The starting design is a 122-residue nanobody whose three CDR loops and neighbouring framework sit against a mostly helical face of the polyketide-8 synthase acyl carrier protein from an Acidobacteriota bacterium.

Target: MTLDEAQVAKIRTLIAEIIEVEEDQIGPQTRFEDLGADSLRAIEIMAQLEKTFGVSIHQDRLAEMTTLQGVCTVMQGSPPEEVKACGVTAS

Starting design: QVQLQESGGGLVQAGDSLRLSCTTSGSAISSLIIGWFRQAPGEEREFGASILSERYIFYADSVKGRFTISRDNAKNTVYLQMNSLKAEDTAVYYCAARVLYSGGRKPSSDYWGQGTQVTVSS

Modelled complex:
Amino acid sequence: MTLDEAQVAKIRTLIAEIIEVEEDQIGPQTRFEDLGADSLRAIEIMAQLEKTFGVSIHQDRLAEMTTLQGVCTVMQGSPPEEVKACGVTAS
Amino acid sequence: QVQLQESGGGLVQAGDSLRLSCTTSGSAISSLIIGWFRQAPGEEREFGASILSERYIFYADSVKGRFTISRDNAKNTVYLQMNSLKAEDTAVYYCAARVLYSGGRKPSSDYWGQGTQVTVSS
């Protein structure tokens, strides 16, 4: 999918709520495990992103979803070697 | 609220298999993210495996290929099949759950069982 700034902000808010941190603690390369996230929260993040955005995320890509940048890359359908910045390409 | 009861722990020898069970009540198992964690004496609790359906299954690298998580919705039970056990797998194993929410509400707290001891002698 294509992500704009509002959708990235929504993703950050969702992750912050699940991990129980403030949104400003989540930079593009901040590792979620450094904020206290565990694998239960990682699965919750994946499931809630699929539900909220109507997308399908392959579970093999869960390991890439350790930062906001990784989440954005996965949600845009980009291959793992093409890391994409969170924040935007307007589509 | 969710209640969790672990069972199936015990003393086994290296190379053996053991199956742990986590029975849930208070919420339908299909709405729970359920995981197994373990804690050896003097160590921090560590993640082992988790499941939210056949779609969302994750394993820690230390157990991948040896442990299998599954569930039986009719029995409200999640299983951890532990094969090729090693002495380093000795720990108290805990079942934990989170309730999956939708609609923008804050996620619920974690729920934990009391733990079951697994001891692997060499």
């Amino acid at each position: 999918m294509t992500l704009d700034e509002a959708q990235v902000a929504k993703i950050r808010t969702l992750i912050a709520e699940i991990i129980e941190v403030e949104e400003d603690q989540i930079g593009p390369q901040t590792r979620f495990e450094d904020l206290g996230a565990d694998s239960l929260r990682a699965i919750e993040i994946m499931a809630q992103l699929e539900k909220t955005f109507g997308v399908s995320i392959h579970q093999d890509r869960l390991a890439e979803m350790t930062t906001l940048q990784g989440v954005c890359t996965v949600m845009q359908g980009s291959p793992p070697e093409e890391v994409k910045a969170c924040g935007v390409t307007a589509s | 609220q969710v209640q969790l009861q672990e069972s199936g722990g015990g003393l086994v020898q290296a190379g053996d298999s053991l199956r742990l069970s986590c029975t849930t009540s208070g919420s339908a198992i299909s709405s729970l993210i359920i995981g197994w964690f373990r804690q050896a004496p003097g160590e921090e609790r560590e993640f082992g495996a988790s499941i939210l359906s056949e779609r969302y299954i994750f394993y820690a690298d230390s157990v991948k290929g040896r442990f299998t998580i599954s569930r039986d919705n009719a029995k409200n039970t999640v299983y951890l099949q532990m094969n090729s056990l090693k002495a380093e797998d000795t720990a108290v194993y805990y079942c934990a759950a989170r309730v999956l929410y939708s609609g923008g509400r804050k996620p619920s707290s974690d729920y934990w069982g009391q733990g079951t001891q697994v001891t692997v002698s060499s």

Numbering is sequential along each chain, without an antibody scheme. Binder residues I33, F37, F47, L52 and F58 cover the patch around target S39, L40 and I43. CDR2 reaches target E50 and Q59, while R98 in CDR3 forms a salt bridge with target E44.

All structures and outcomes here are computed predictions, not laboratory measurements. Each variant edits the template, meaning the best binder so far.

In I33->V/I57->L/Y101->A, the original I33 rests on target L40, I43 and E44, while the backbones of I57 and Y101 hydrogen-bond to target Q59 and Q48 respectively. Swapped into the template, these edits leave predicted binding about the same and are not kept. V33 loses target E44, but both backbone bonds survive and A101 adds one to E44. Main-chain contacts probably make these side chains easier to exchange.

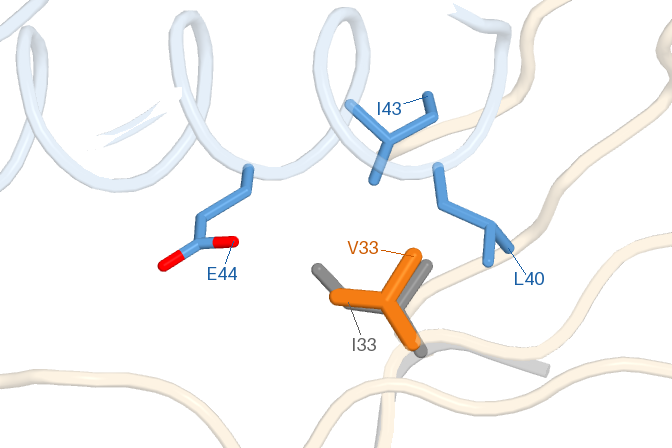
I33->V beside target L40, I43 and E44, with the old side chain gray, the new one orange and target residues blue. Throughout, dashed lines are the polar contacts of just the one model drawn; a bond that most other predictions lack is treated as absent in the text.

S50->K/L100->P/P107->L replaces a serine grazing target S39, L40 and I43, a leucine against target Q48, and a proline with no steady partner. In this variant, predicted binding is weaker than in the template. No reliable pose emerges. A long, charged lysine might crowd the hydrophobic patch, but the cause is unresolved.

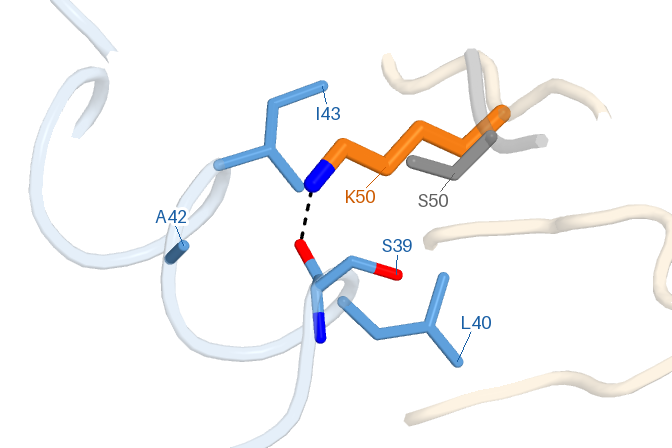
S50->K near target S39, L40 and I43.

Before Y56->R/L100->P/D110->T, Y56 lies on target I43, M46 and A47 and hydrogen-bonds to E50, and L100 touches target Q48. D110 pairs with target R41 but sits near the like-charged D38. Predicted affinity increases greatly, and the variant becomes the template.

R56 takes over the salt bridge to target E50 from binder R55 and hydrogen-bonds to target Q59. P100 and T110 make only light contact, but binder Y101 now reaches target E17 and I18. Proline may reshape CDR3 and threonine may relieve repulsion, though no edit can be credited alone.

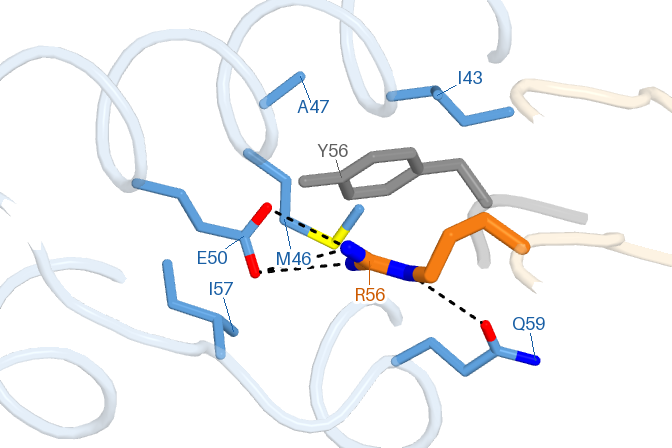
Y56->R among target I43, M46, E50 and Q59.

I57->T/Y101->V changes two residues that bond through their backbones, I57 to target Q59 and Y101 to target E44 and Q48. The tyrosine also contacts target E17 and I18, hydrogen-bonding to the former. The edits boost predicted binding and are carried forward. V101 loses the E17 hydrogen bond but still packs there, the backbone bonds remain, and binder F47 and L52 gain contact with target I43. A smaller side chain may let the nanobody settle closer.

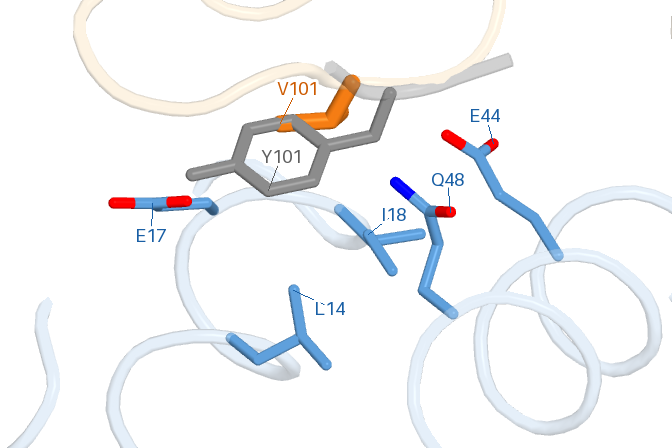
Y101->V near target E17, I18, E44 and Q48.

In F58->Y/A96->L/V99->K, the original F58 nestles among target I43, M46, Q59 and L62, while A96 and V99 skim target L40 and E44 respectively. Modelled binding is far weaker than in the template. L96 packs against target L40 and K99 stays peripheral, but Y58 loses target L62 and binder T57 loses its bond to target Q59. The added hydroxyl may suit this largely nonpolar site poorly, although the other edits could contribute.

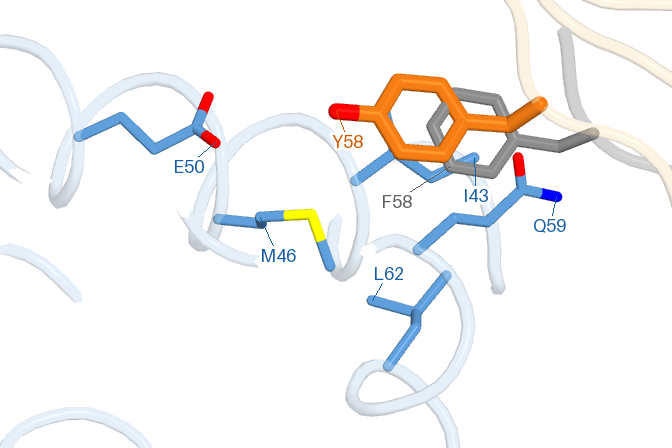
F58->Y among target I43, M46, Q59 and L62.

V99->I/S102->R/G103->V alters a valine that brushes target E44 and two residues without steady contacts. Predicted affinity increases, making this the template. R102 lies along target L14 and forms a salt bridge with E17, and binder P100 closes onto target E44. I99 and V103 touch the target only lightly, so the new charge pair is the likeliest explanation, though it is not tested alone.

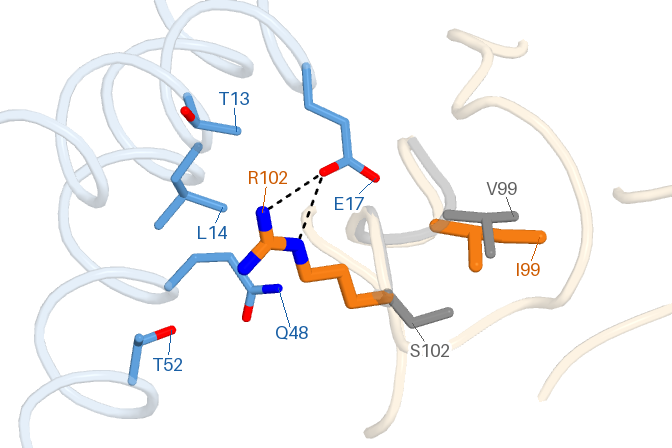
S102->R and V99->I with target L14, E17 and Q48.

Before R98->K/V101->I/S108->V, R98 lies across target L40 and R41 and pairs with E44. V101 rests on target E17 and I18, and S108 grazes target E20, R41 and E44. Swapped into the template, the edits impair predicted binding. K98 keeps the salt bridge but loses target L40, I101 loses target E17 and Q48, and V108 has no steady partner. Binder R102 also loses its salt bridge, suggesting that even conservative changes can unsettle this loop.

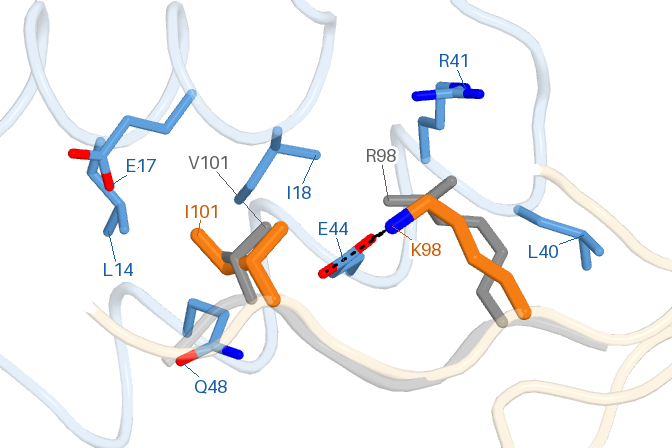
V101->I and R98->K with target E17, I18, L40 and E44.

R55->Q/R98->G removes two arginines, one just reaching target Q59 and the other spanning target L40, R41 and E44. Binding is predicted to be much weaker than in the template. Q55 makes no steady contact, G98 cannot form the salt bridge, and binder residues 100 to 102 each lose a contact. R98 plausibly anchors the whole loop.

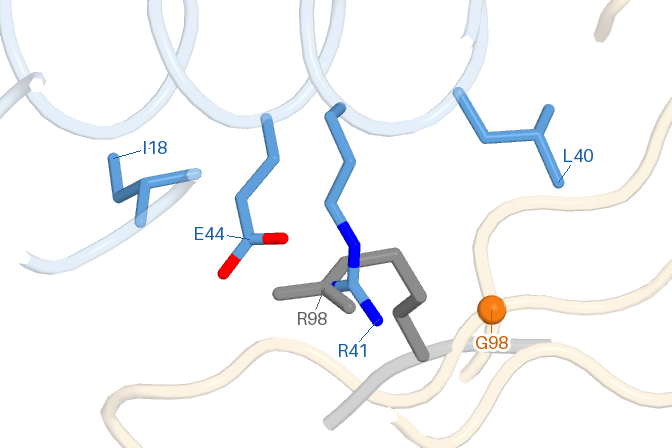
R98->G beside target L40, R41 and E44.

A96->V/R98->H replaces the alanine at the edge of target L40 and the arginine paired with target E44. Computed affinity decreases sharply. Both new residues pack against target L40, and H98 hydrogen-bonds to target E44 without a salt bridge. Histidine, shorter and mostly neutral, is probably a poor substitute, though added bulk at position 96 may also matter.

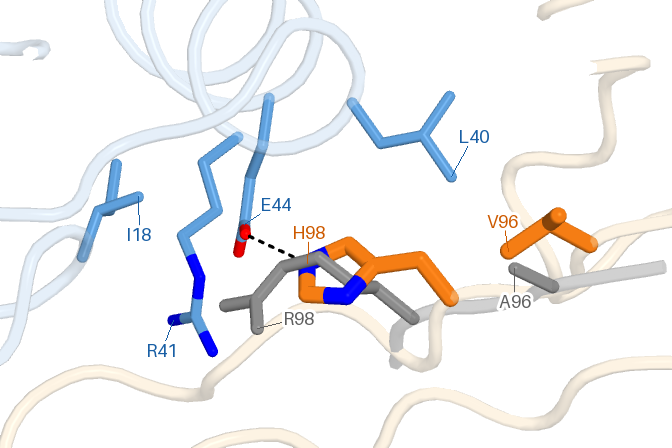
R98->H and A96->V near target L40, R41 and E44.

I29->F/S31->D/K106->S changes three residues with no lasting target contact. The edits do not appreciably alter predicted binding, and the template stays. The new side chains also remain off the interface, which likely explains the tolerance, even though binder I33 loses target I43.

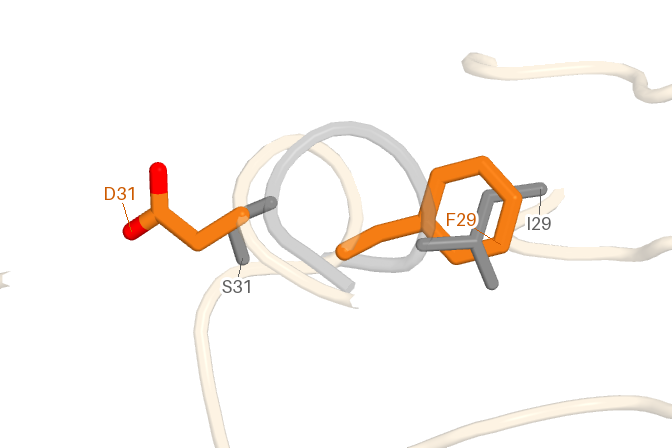
I29->F and S31->D, with no target residue close enough to draw.

I29->F/R55->G/K106->S combines two of those noncontacting sites with the arginine that brushes target Q59. Modelled binding is about as strong as in the template, which is retained. None of the new residues engages the target, and a few neighbouring contacts shift. R55 appears dispensable now that binder R56 pairs with target E50.

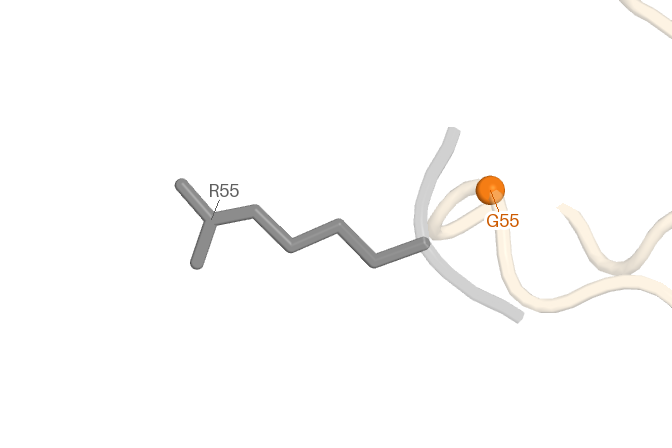
R55->G, with the old binder laid onto the new pose and no target residue close enough to draw.

In I33->L/L52->V/R56->M, the original I33 touches target I43 and E44, L52 touches target I43, and R56 bonds to target E50 and the backbone of target I57. Predicted affinity decreases. L33 and V52 no longer pack against target I43, and neutral M56 makes neither polar bond. Both shape and charge matching probably suffer.

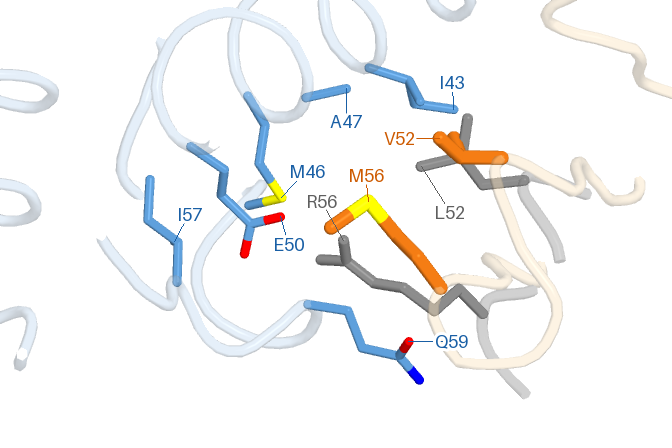
R56->M and L52->V near target I43, A47, E50 and I57.

I34->M/G35->N/L52->D alters two residues bordering target L40 and the leucine on target I43. Placed in the template, the edits severely impair predicted binding. The pose is too uncertain to assign contacts, but a carboxylate beside a hydrophobic patch is a plausible penalty, as is crowding at position 35.

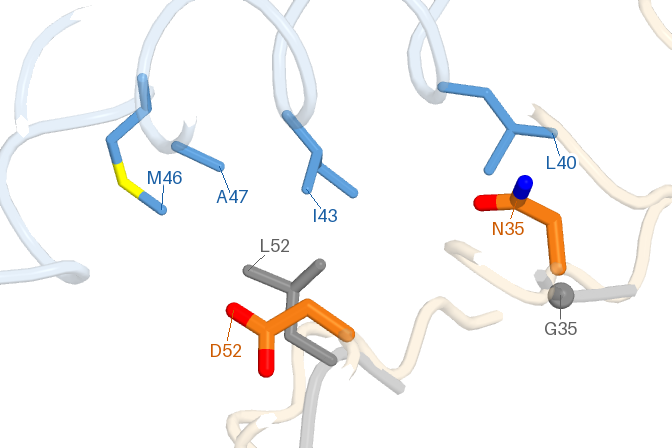
L52->D and G35->N near target L40 and I43, with the variant laid onto the template's pose.

Before F58->L/P100->I/T110->Y, F58 fills the site around target M46 and L62, P100 rests on target E44, and T110 skims target D38 and R41. Predicted binding is far weaker than in the template. The pose shifts: Y110 hydrogen-bonds to target D38 and R41, but L58 makes only glancing contacts and binder V101 leaves target E17 and I18. The new bonds apparently cannot repay the lost packing.

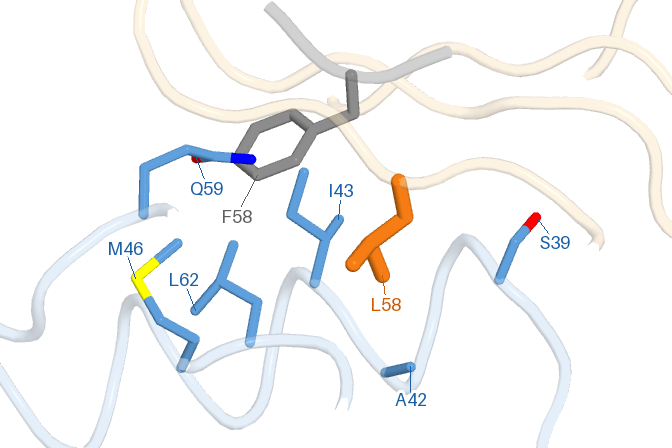
F58->L with target S39, I43, M46 and L62.

L52->M/T57->S/A97->M changes residues that respectively pack against target I43, bond through the backbone to target Q59 and graze target L40. Expected affinity decreases greatly. M52 adds target A47, S57 keeps its bond, M97 has no steady partner, and binder I33 loses target I43. These modest differences do not explain so large a drop.

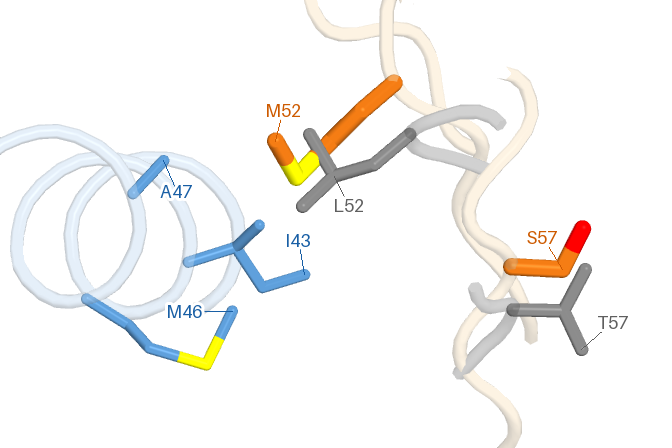
L52->M and T57->S near target I43, M46 and A47.

R98->W/V101->F puts aromatic rings in place of the arginine paired with target E44 and the valine on target E17 and I18. The edits strongly impair predicted binding. W98 packs and hydrogen-bonds but forms no salt bridge, F101 loses target I18 and Q48, and binder R102 loses its pairing with target E17. Lost charge and excess bulk may both contribute.

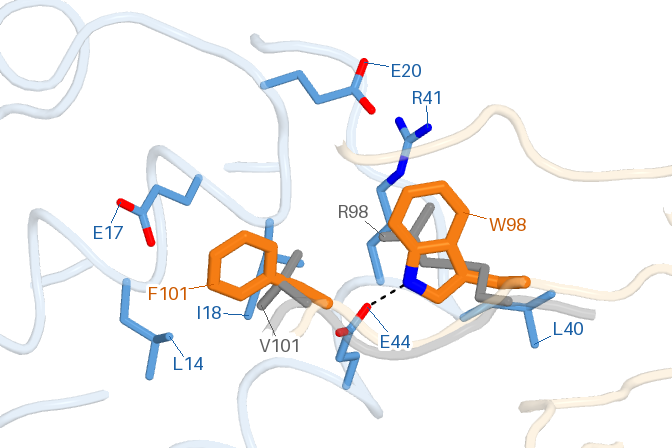
R98->W and V101->F among target E17, I18, L40 and E44.

I99->L/P100->A edits two neighbours of target E44, the first in light contact and the second packed against it. Modelled binding is much weaker than in the template. Both new residues only brush the target, and binder V101 loses target E17, I18 and its backbone bond to E44. The original pair probably helps hold CDR3 in shape.

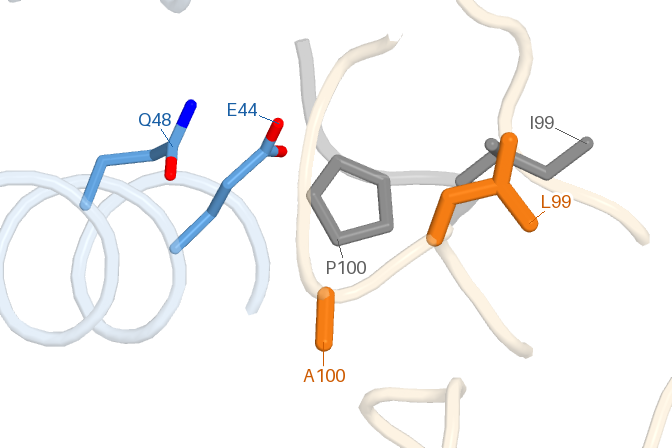
P100->A and I99->L beside target E44 and Q48.

The best design overall carries Y56->R/I57->T/V99->I/L100->P/Y101->V/S102->R/G103->V/D110->T. Its interface is confidently modelled, and it is predicted to bind far better than the starting design.

Final design: QVQLQESGGGLVQAGDSLRLSCTTSGSAISSLIIGWFRQAPGEEREFGASILSERRTFYADSVKGRFTISRDNAKNTVYLQMNSLKAEDTAVYYCAARIPVRVGRKPSSTYWGQGTQVTVSS

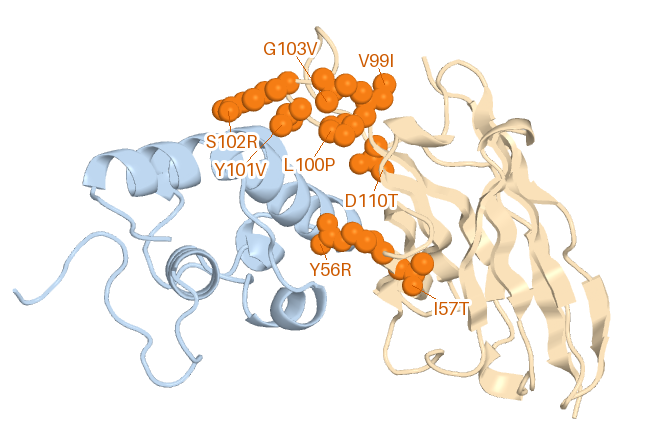
The final complex, with the target pale blue, the binder pale orange and side chains that differ from the start as orange spheres.

The predictions favor a hydrophobic centre flanked by arginines that meet the target's glutamates. Binder I33, F37, F47, L52 and F58 cover target L40, I43, M46 and L62, while binder R56, R98 and R102 pair with target E50, E44 and E17 respectively. A rigid P100 and compact V101 appear to suit CDR3, and the backbones of binder T57 and V101 supply hydrogen bonds. A small neutral residue at binder position 110 seems to fit beside target D38, and binder positions 29, 31, 55 and 106 tolerate the changes tried.

Because the edits come in groups, these preferences are inferences. They argue against replacing binder R56, R98 or F58, putting charge at positions 50 or 52, enlarging A96 or A97, or disturbing the shape of CDR3 from I99 to V101.